# Mutations in a minibinder against a DUF3310 domain-containing protein

The target is a DUF3310 domain-containing protein from Bacillales, possibly a single domain of it. Its site is mostly helical and combines exposed hydrophobic side chains with an acidic stretch and a cluster of basic residues.

Target sequence: MSNDNVQHPSHYTHGKYETIDVIEDITSGYDDGFTAHCVGTAVKYLYRAPHKHESPLEDLRKAAKYVEFAINRETKRAEENGKGTV

Starting binder, 81 residues: KLKNLKLSKDELRVAWIMWDKLFDDDPLSEEEAEKKFLEVRKAARTAVARSGAKNFIKKTKKMSDEERKKFFKDFIKEVNQ

Predicted structure:
Amino acid sequence: MSNDNVQHPSHYTHGKYETIDVIEDITSGYDDGFTAHCVGTAVKYLYRAPHKHESPLEDLRKAAKYVEFAINRETKRAEENGKGTV
Amino acid sequence: KLKNLKLSKDELRVAWIMWDKLFDDDPLSEEEAEKKFLEVRKAARTAVARSGAKNFIKKTKKMSDEERKKFFKDFIKEVNQ
């Protein structure tokens, strides 16, 4: 019982299938592949946080890390575009 | 060049499944995460081109967790040689 819930979805404890659907939806709006990847990874950690470890703290910290990666990437992209498109 | 090209939905799905299995708990730096993302993306494109996302995912769902992790690691390494 204790090991079986990782990848087998149910209506209540969603596995990778629902997470991947959310990730596809969220990331479709980003032009940059690495930004999209980082956002999707952060969403996974947020979704997983209450379930994976005895505390949500590690996954919350990982989510914040990947949001920071996405911010850094978008900051550099804005600089490359000459301070944005305005 | 722009290493940030968008993935199709099928490519994203395959890339995500490989990433999640391989780097789930790795403490990657930003530079390392980007490098590994590019490697995983190339492998995902190859998998979709060869057999399509649904077939690739279906095949790997039949594997144990250890077999799947090894298969993804070996596949990414092969594609990126």

All structures and binding outcomes are computed predictions, not measurements. Mutations are always in the binder, and target residues are identified as such.

In the starting model, W16 on binder helix 1 lies against target I20, I23, G40, T41 and K44, while binder W19 meets target H37 and Y66. In the following loop, binder D24 and D25 face the basic cluster. Binder helix 2 covers target F34 and F69, and its F37 also reaches target G33 and H37. Each design is made from the best so far, the incumbent, which is initially the starting binder.

Design 1. With K9->M and L28->N, predicted affinity is flat. On helix 1, M9 rests against target E24 as the lysine does. In the loop, N28 keeps the backbone hydrogen bond to target K65 and adds a hydrogen bond to target Y66. The extra bond brings no evident benefit, and neither mutation is kept.

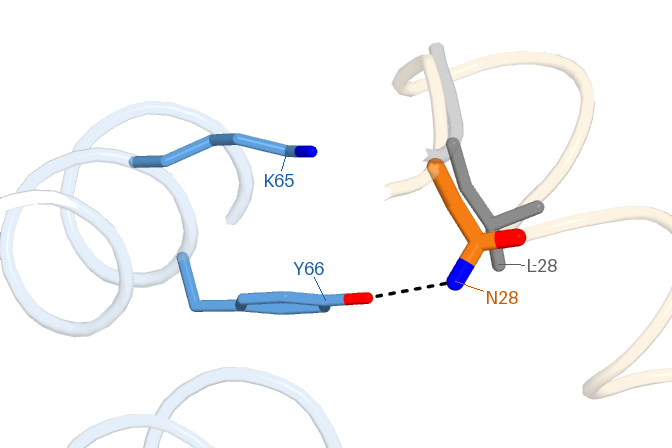
L28->N beside target K65 and Y66, with the old side chain in gray, the new one in orange and target residues in blue. In every panel, a dashed line is a polar contact in that particular model; only those that persist from model to model count as bonds in the text.

Design 2. The modelled interface with I17->L and D25->E is likely as good as the incumbent's. Position 17 on helix 1 has no persistent target contact either way. The longer E25 keeps a salt bridge to target K62 and trades target R48 for K52, which suggests an even exchange within the basic cluster. The incumbent stands.

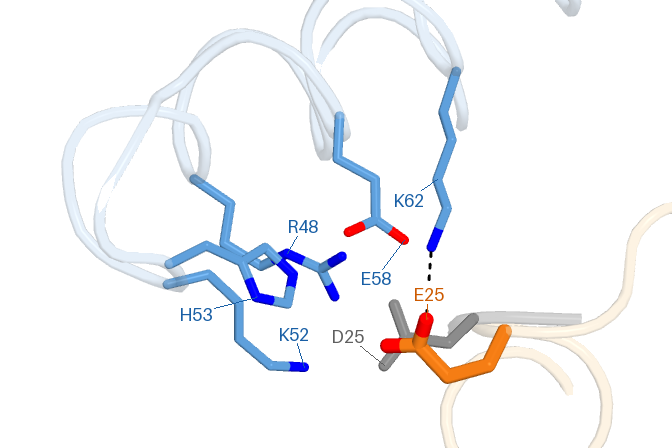
D25->E with target R48, K52, E58 and K62.

Design 3. If W16->Y, K21->F and A47->L are made, predicted binding stays put. The smaller Y16 ring retains target I20, I23 and K44 but leaves target G40 and T41. Farther along helix 1, F21 grazes target Y17, while L47 on helix 2 makes no lasting contact. New contacts elsewhere, including two salt bridges, may offset the lost packing. Nothing is carried forward.

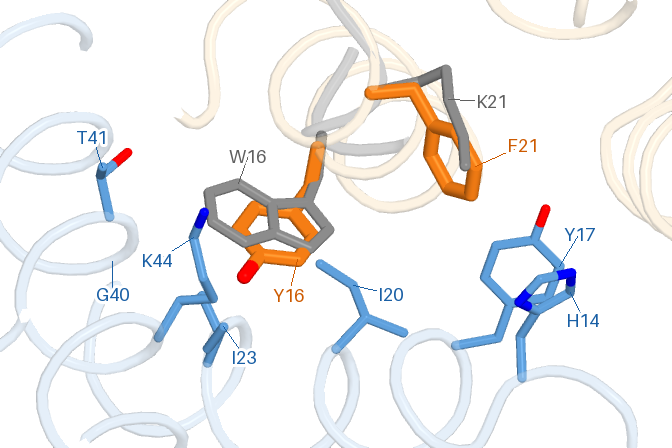
W16->Y and K21->F with target Y17, I20, I23, G40, T41 and K44.

Design 4. As for R13->N, E30->T and F37->I, the binder is predicted to bind far worse, and the set is dropped. On helix 1, N13 loses the salt bridge to target D21. On helix 2, T30 preserves the contacts with target F69 and N72, but I37 no longer reaches target G33, and binder A33 and E34 also lose contacts. Replacing a flat ring with a branched side chain may unsettle this helix against the target, although the lost salt bridge could contribute too.

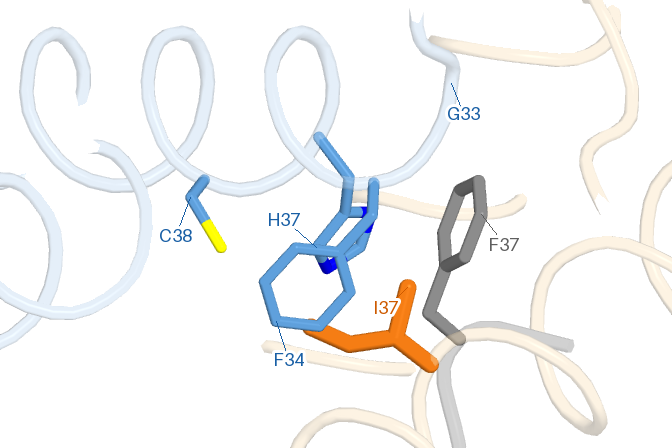
F37->I with target G33, F34, H37 and C38.

Design 5. As a result of I17->V, L28->D and K61->Y, computed affinity holds. V17 brushes target I20, D28 loses the backbone hydrogen bond to target K65, and position 61 on helix 3 remains without a stable contact. The binder shifts on the target, and the loop's bond to target K65 appears dispensable in that arrangement. The incumbent is unchanged.

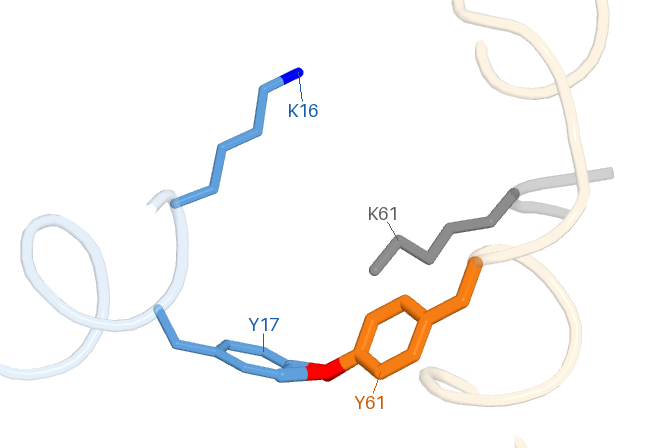
K61->Y with target K16 and Y17.

Design 6. With N4->L, D25->V and A33->F, predicted affinity is down. Near the N-terminus, L4 settles against target D31 and D32. On helix 2, F33 adds target H37, C38 and Y66 to the alanine's contacts, while V25 gives up the salt bridges to target R48 and K62. The binder shifts, and its D24 loses a backbone hydrogen bond to target Y45. The added bulk may displace the binder more than it improves the fit, but no mutation is tested alone. All three are discarded.

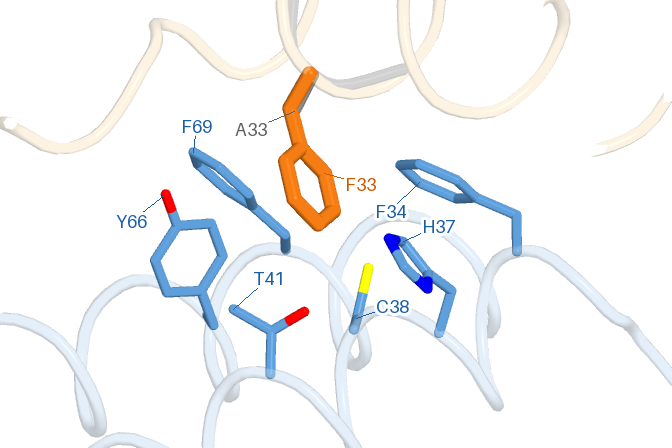
A33->F with target F34, H37, C38, Y66 and F69.

Design 7. For K21->Y and D25->L, the modelled interface likely matches that of the incumbent, which stays. Y21 only skims target K16. L25 makes no sustained contact, so the aspartate's salt bridges to target R48 and K62 disappear. They seem not to be essential, although the binder shifts and new contacts from its L2 may compensate.

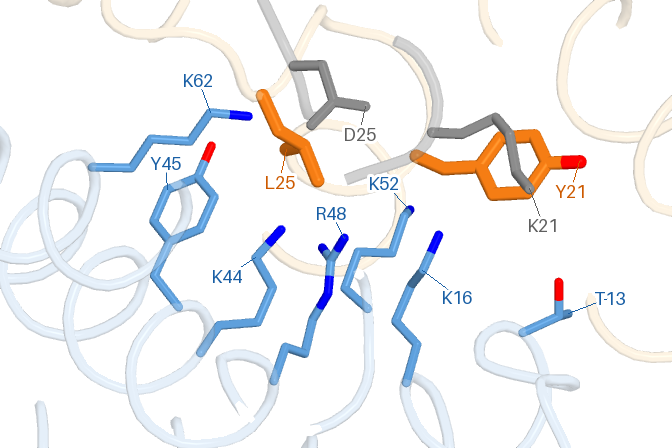
D25->L and K21->Y with target K16, Y45, R48, K52 and K62.

Design 8. When D20->N, F37->Y and N55->D are made, predicted binding goes up. Y37 keeps the ring packing against target G33, F34 and H37 and adds a hydrogen bond to the backbone of target G33, as its hydroxyl allows. On helix 1, N20 replaces the salt bridge to target K44 with a hydrogen bond, and position 55 on helix 3 has no regular partner before or after. The added bond from Y37 is a plausible cause, though it is not isolated. This design becomes the incumbent.

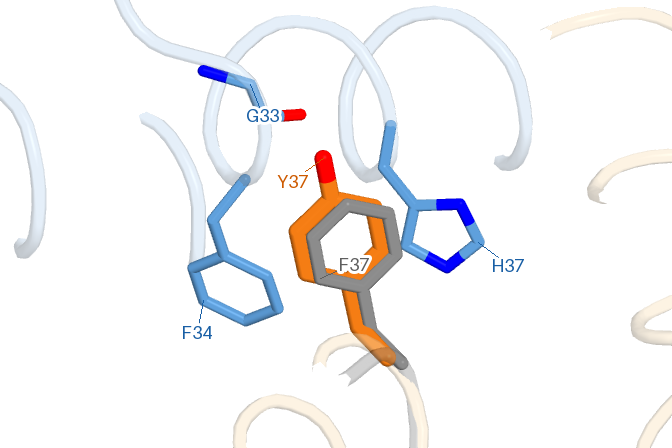
F37->Y with target G33, F34 and H37.

Design 9. As for E30->K, E34->Q and Y37->N, the binder ends up with far weaker predicted binding. All three lie on helix 2. K30 loses the hydrogen bond to target N72, Q34 loses the salt bridge to target R73, and N37 lets go of target G33 while gaining a hydrogen bond to target H37. As in design 4, a large decline accompanies removal of the ring at position 37, though position 30 changes both times as well. The mutations are not kept.

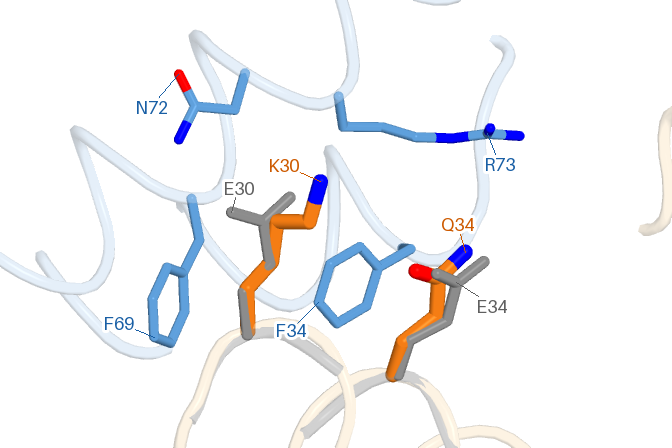
E30->K and E34->Q with target F34, F69, N72 and R73.

Design 10. After K6->E and D25->S, expected affinity holds. In the N-terminal loop, E6 bonds to the backbone of target G33, whereas the lysine bonds to that of target S28 and Y30. S25 gives up the salt bridge to target K62, again suggesting that charge at position 25 is optional. Design 8 remains the incumbent.

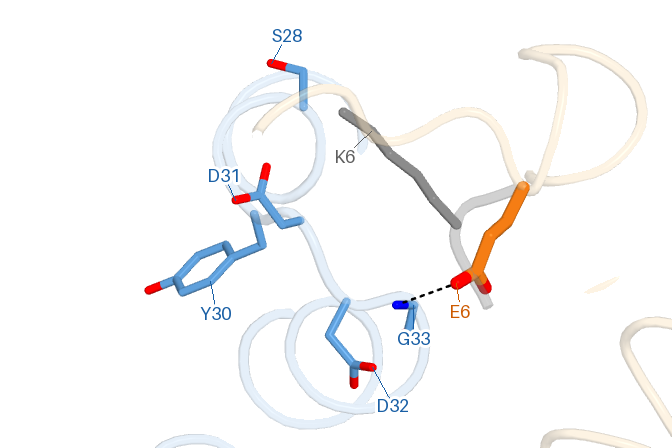
K6->E with target S28, Y30, D31, D32 and G33.

Design 11. With K6->Y and L12->H, predicted affinity is level. Y6 loses the lysine's hydrogen bonds to the target backbone, and H12 on helix 1 lies against target E24 as the leucine does. The bonds from position 6 apparently contribute little, or new packing elsewhere on target Y17 and I20 makes up for them. Neither mutation is retained.

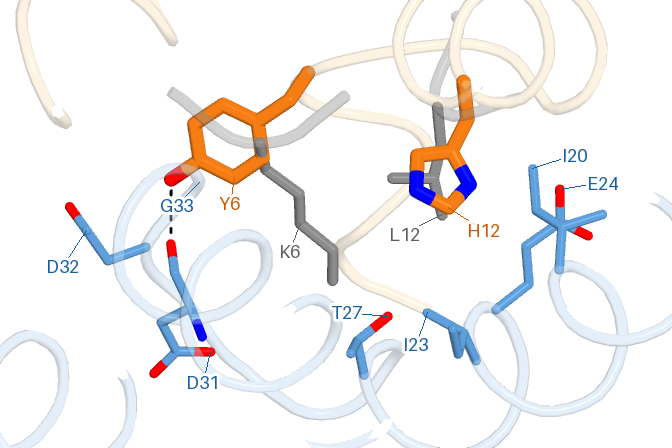
L12->H and K6->Y with target I23, E24, T27, D31 and D32.

Design 12. The computed interface for R13->K and F23->Y is likely on a par with the incumbent's. On helix 1, K13 loses the salt bridge to target D21 and only grazes target I20, while either ring at position 23 makes marginal contact with target Y45. This suggests that losing the same bridge is not the main problem in design 4. The incumbent stands.

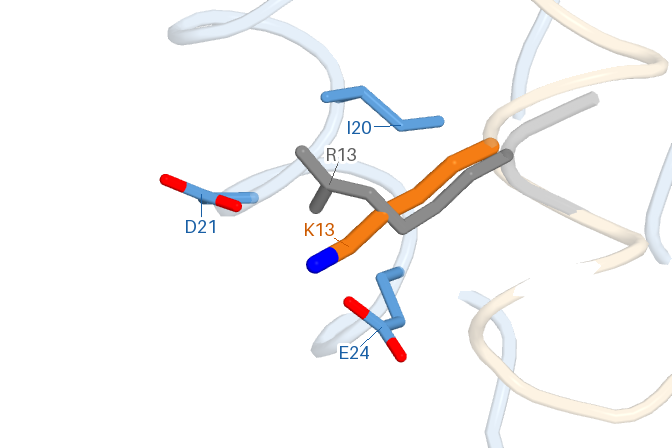
R13->K with target I20, D21 and E24.

Design 13. If L12->V and S29->T are introduced, predicted binding rises. V12 packs against target T27 instead of the charged target E24, and the threonine's methyl group may better suit a small hydrophobic side chain. Loop position 29 stays in glancing contact with target F69. Binder L2 also gains contacts with target K76, R77 and E80, though similar ones appear in earlier designs without benefit. The source of the gain is uncertain, and both mutations pass into the new incumbent.

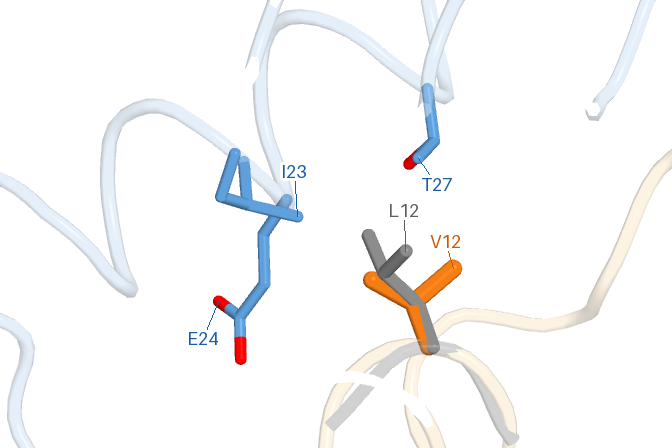
L12->V with target I23, E24 and T27.

Design 14. As for K6->N and E30->M, the binder is expected to bind about as well as before. N6 preserves the hydrogen bond to the backbone of target Y30. M30 loses the hydrogen bond to target N72 but extends its packing to target F34 and R73, so nonpolar contact may substitute for the polar bond. Design 13 stays the incumbent.

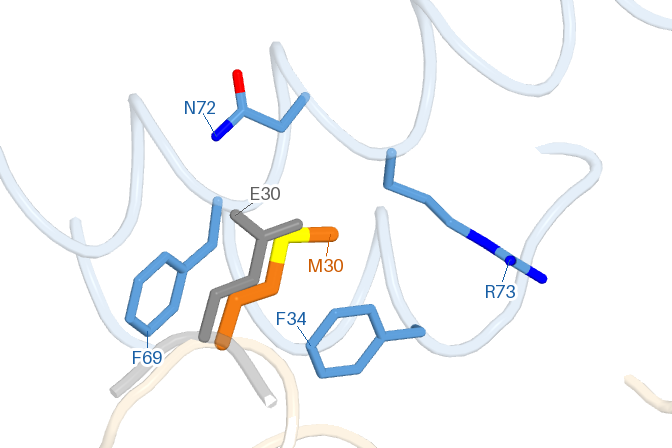
E30->M with target F34, F69, N72 and R73.

Design 15. As a result of W16->F, D25->V and T29->S, predicted affinity decreases, and the set is dropped. F16 does not reach target T19, G40 or T41 as the tryptophan does. V25 loses the salt bridges to the basic cluster, S29 still skims target F69, and binder L2 loses its contacts. The smaller ring may be costly, but tyrosine makes the same reduced contacts in design 3 without a net penalty. V25 also appears in design 6, so the branched valine may suit this loop poorly.

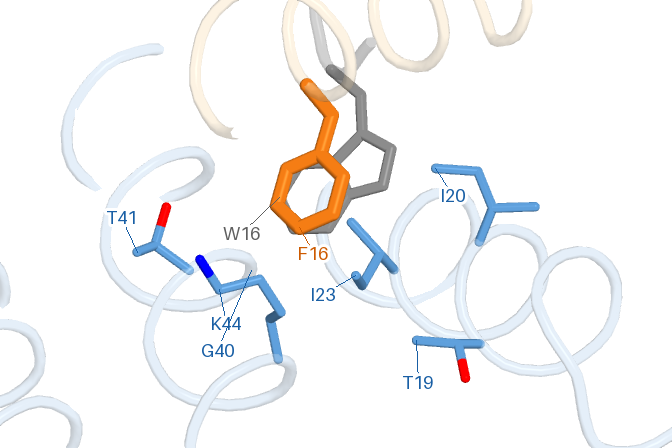
W16->F with target T19, I20, I23, G40, T41 and K44.

Design 16. With D24->E, D25->P and E34->D, predicted affinity is sharply down. E24 pairs with target R48 and K52 but loses both the salt bridge to target K44 and the backbone hydrogen bond to target Y45. P25 has no lasting contact, and the shorter D34 no longer bridges to target R73. Because position 25 can lose its charge without evident harm, proline's restriction of the loop backbone is one possible cause, alongside the other losses. None is carried forward.

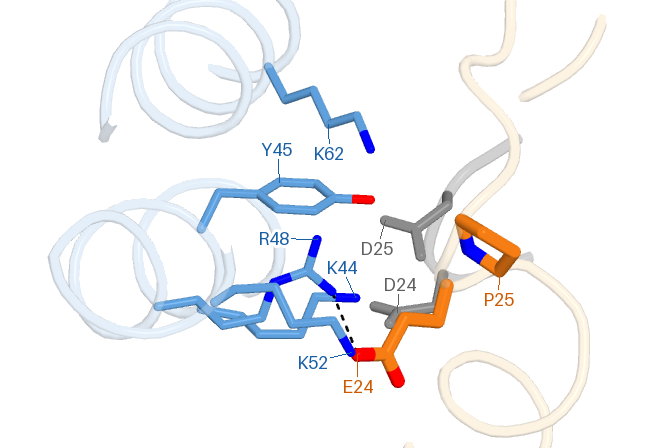
D24->E and D25->P with target K44, Y45, R48, K52 and K62.

Design 17. The modelled interface with D24->F and E34->L is likely better than the incumbent's. F24 gives up the salt bridges to target K44 and R48 and instead lies against target T41, K44, Y45 and R48, keeping the backbone hydrogen bond to target Y45. L34 stays on target F34 without the bridge to target R73. Lysine and arginine have long hydrocarbon stems, which together with a tyrosine can seat an aromatic ring, and leucine suits a phenylalanine neighbor. Either change may account for the gain, and the pair forms the new incumbent.

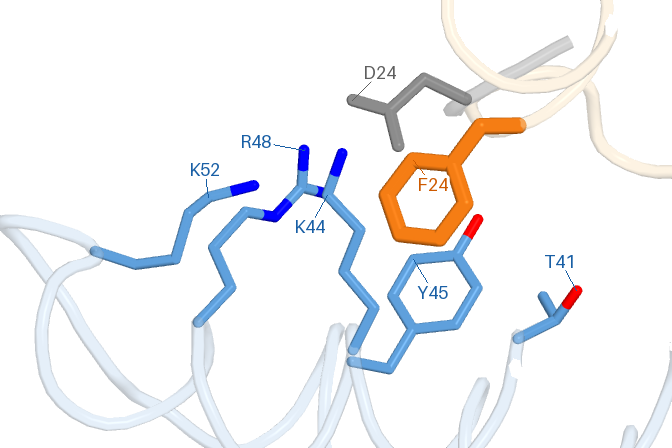
D24->F with target T41, K44, Y45, R48 and K52.

Design 18. When F24->D, T29->S and L34->E restore three starting residues, predicted binding goes down. D24 regains its salt bridges to target K44 and R48, and E34 its bridge to target R73, while S29 still brushes target F69. The ring packing and backbone hydrogen bond at position 24 are lost. This supports the inference that nonpolar residues at positions 24 and 34, taken together, outweigh the charge pairs. The incumbent is retained.

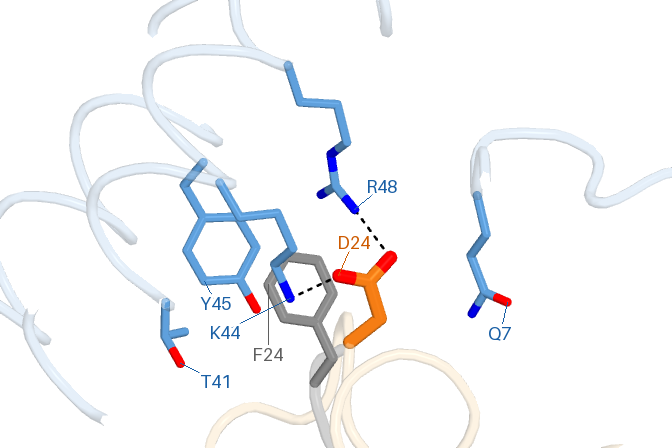
F24->D with target Q7, T41, K44, Y45 and R48.

Design 19. As for F24->D and Y37->L, the binder ends up binding far worse in the model. D24 replaces the ring packing with polar bonds to target K44 and Y45. L37 still meets target F34 and H37 but loses both packing and hydrogen bonding with target G33, and binder N4, K6 and R13 lose polar contacts. The decline exceeds that of design 18, which shares F24->D, pointing to a further cost from removing the ring at position 37. Neither mutation is kept.

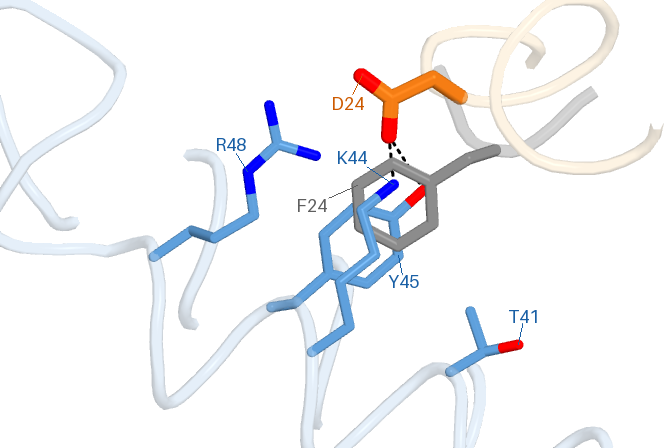
F24->D with target T41, K44, Y45 and R48.

The best design overall is design 17, which carries L12->V, D20->N, D24->F, S29->T, E34->L, F37->Y and N55->D. It is predicted to bind far better than the starting binder, and its interface is modelled with confidence.

Final sequence: KLKNLKLSKDEVRVAWIMWNKLFFDDPLTEEEALKKYLEVRKAARTAVARSGAKDFIKKTKKMSDEERKKFFKDFIKEVNQ

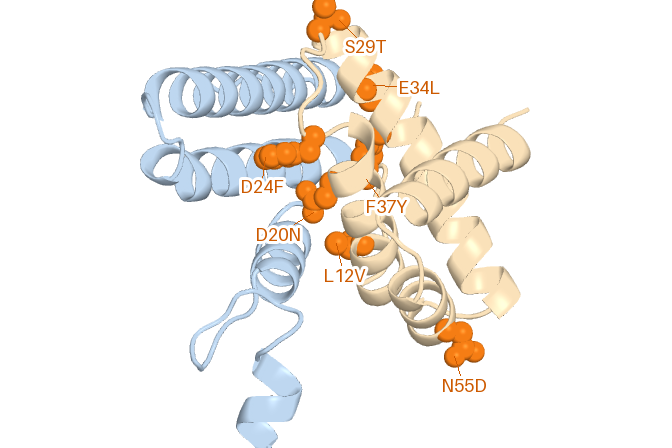
The final complex, with the target in pale blue, the binder in pale orange and side chains that differ from the start as orange spheres.

The predictions favor a binder that meets this target with aromatic side chains. The most consistent case is a ring at binder position 37 against target G33, F34 and H37, where tyrosine can also bond to the backbone. Binder F24 covers target T41, K44, Y45 and R48, and binder W16 spans target I20, I23, G40, T41 and K44, with tyrosine tolerated there in one combination. Binder W19 lies on target H37 and Y66 but is never varied. Around these rings, the favored design places valine at position 12 against target I23 and T27, asparagine at 20 bonded to target K44, and alanine at 33 and leucine at 34 against target F34. Binder positions 6, 9, 13, 25, 28 and 30 each accept at least one substitution with little predicted change.

The predictions argue most strongly against isoleucine, leucine or asparagine at position 37. They also disfavor designs with phenylalanine at 16 or 33, valine or proline at 25, or a return to acidic residues at 24 and 34. Every design combines mutations, so these preferences are inferences. Taken together, they favor well-fitted rings and nonpolar packing over additional salt bridges, even beside the target's basic cluster.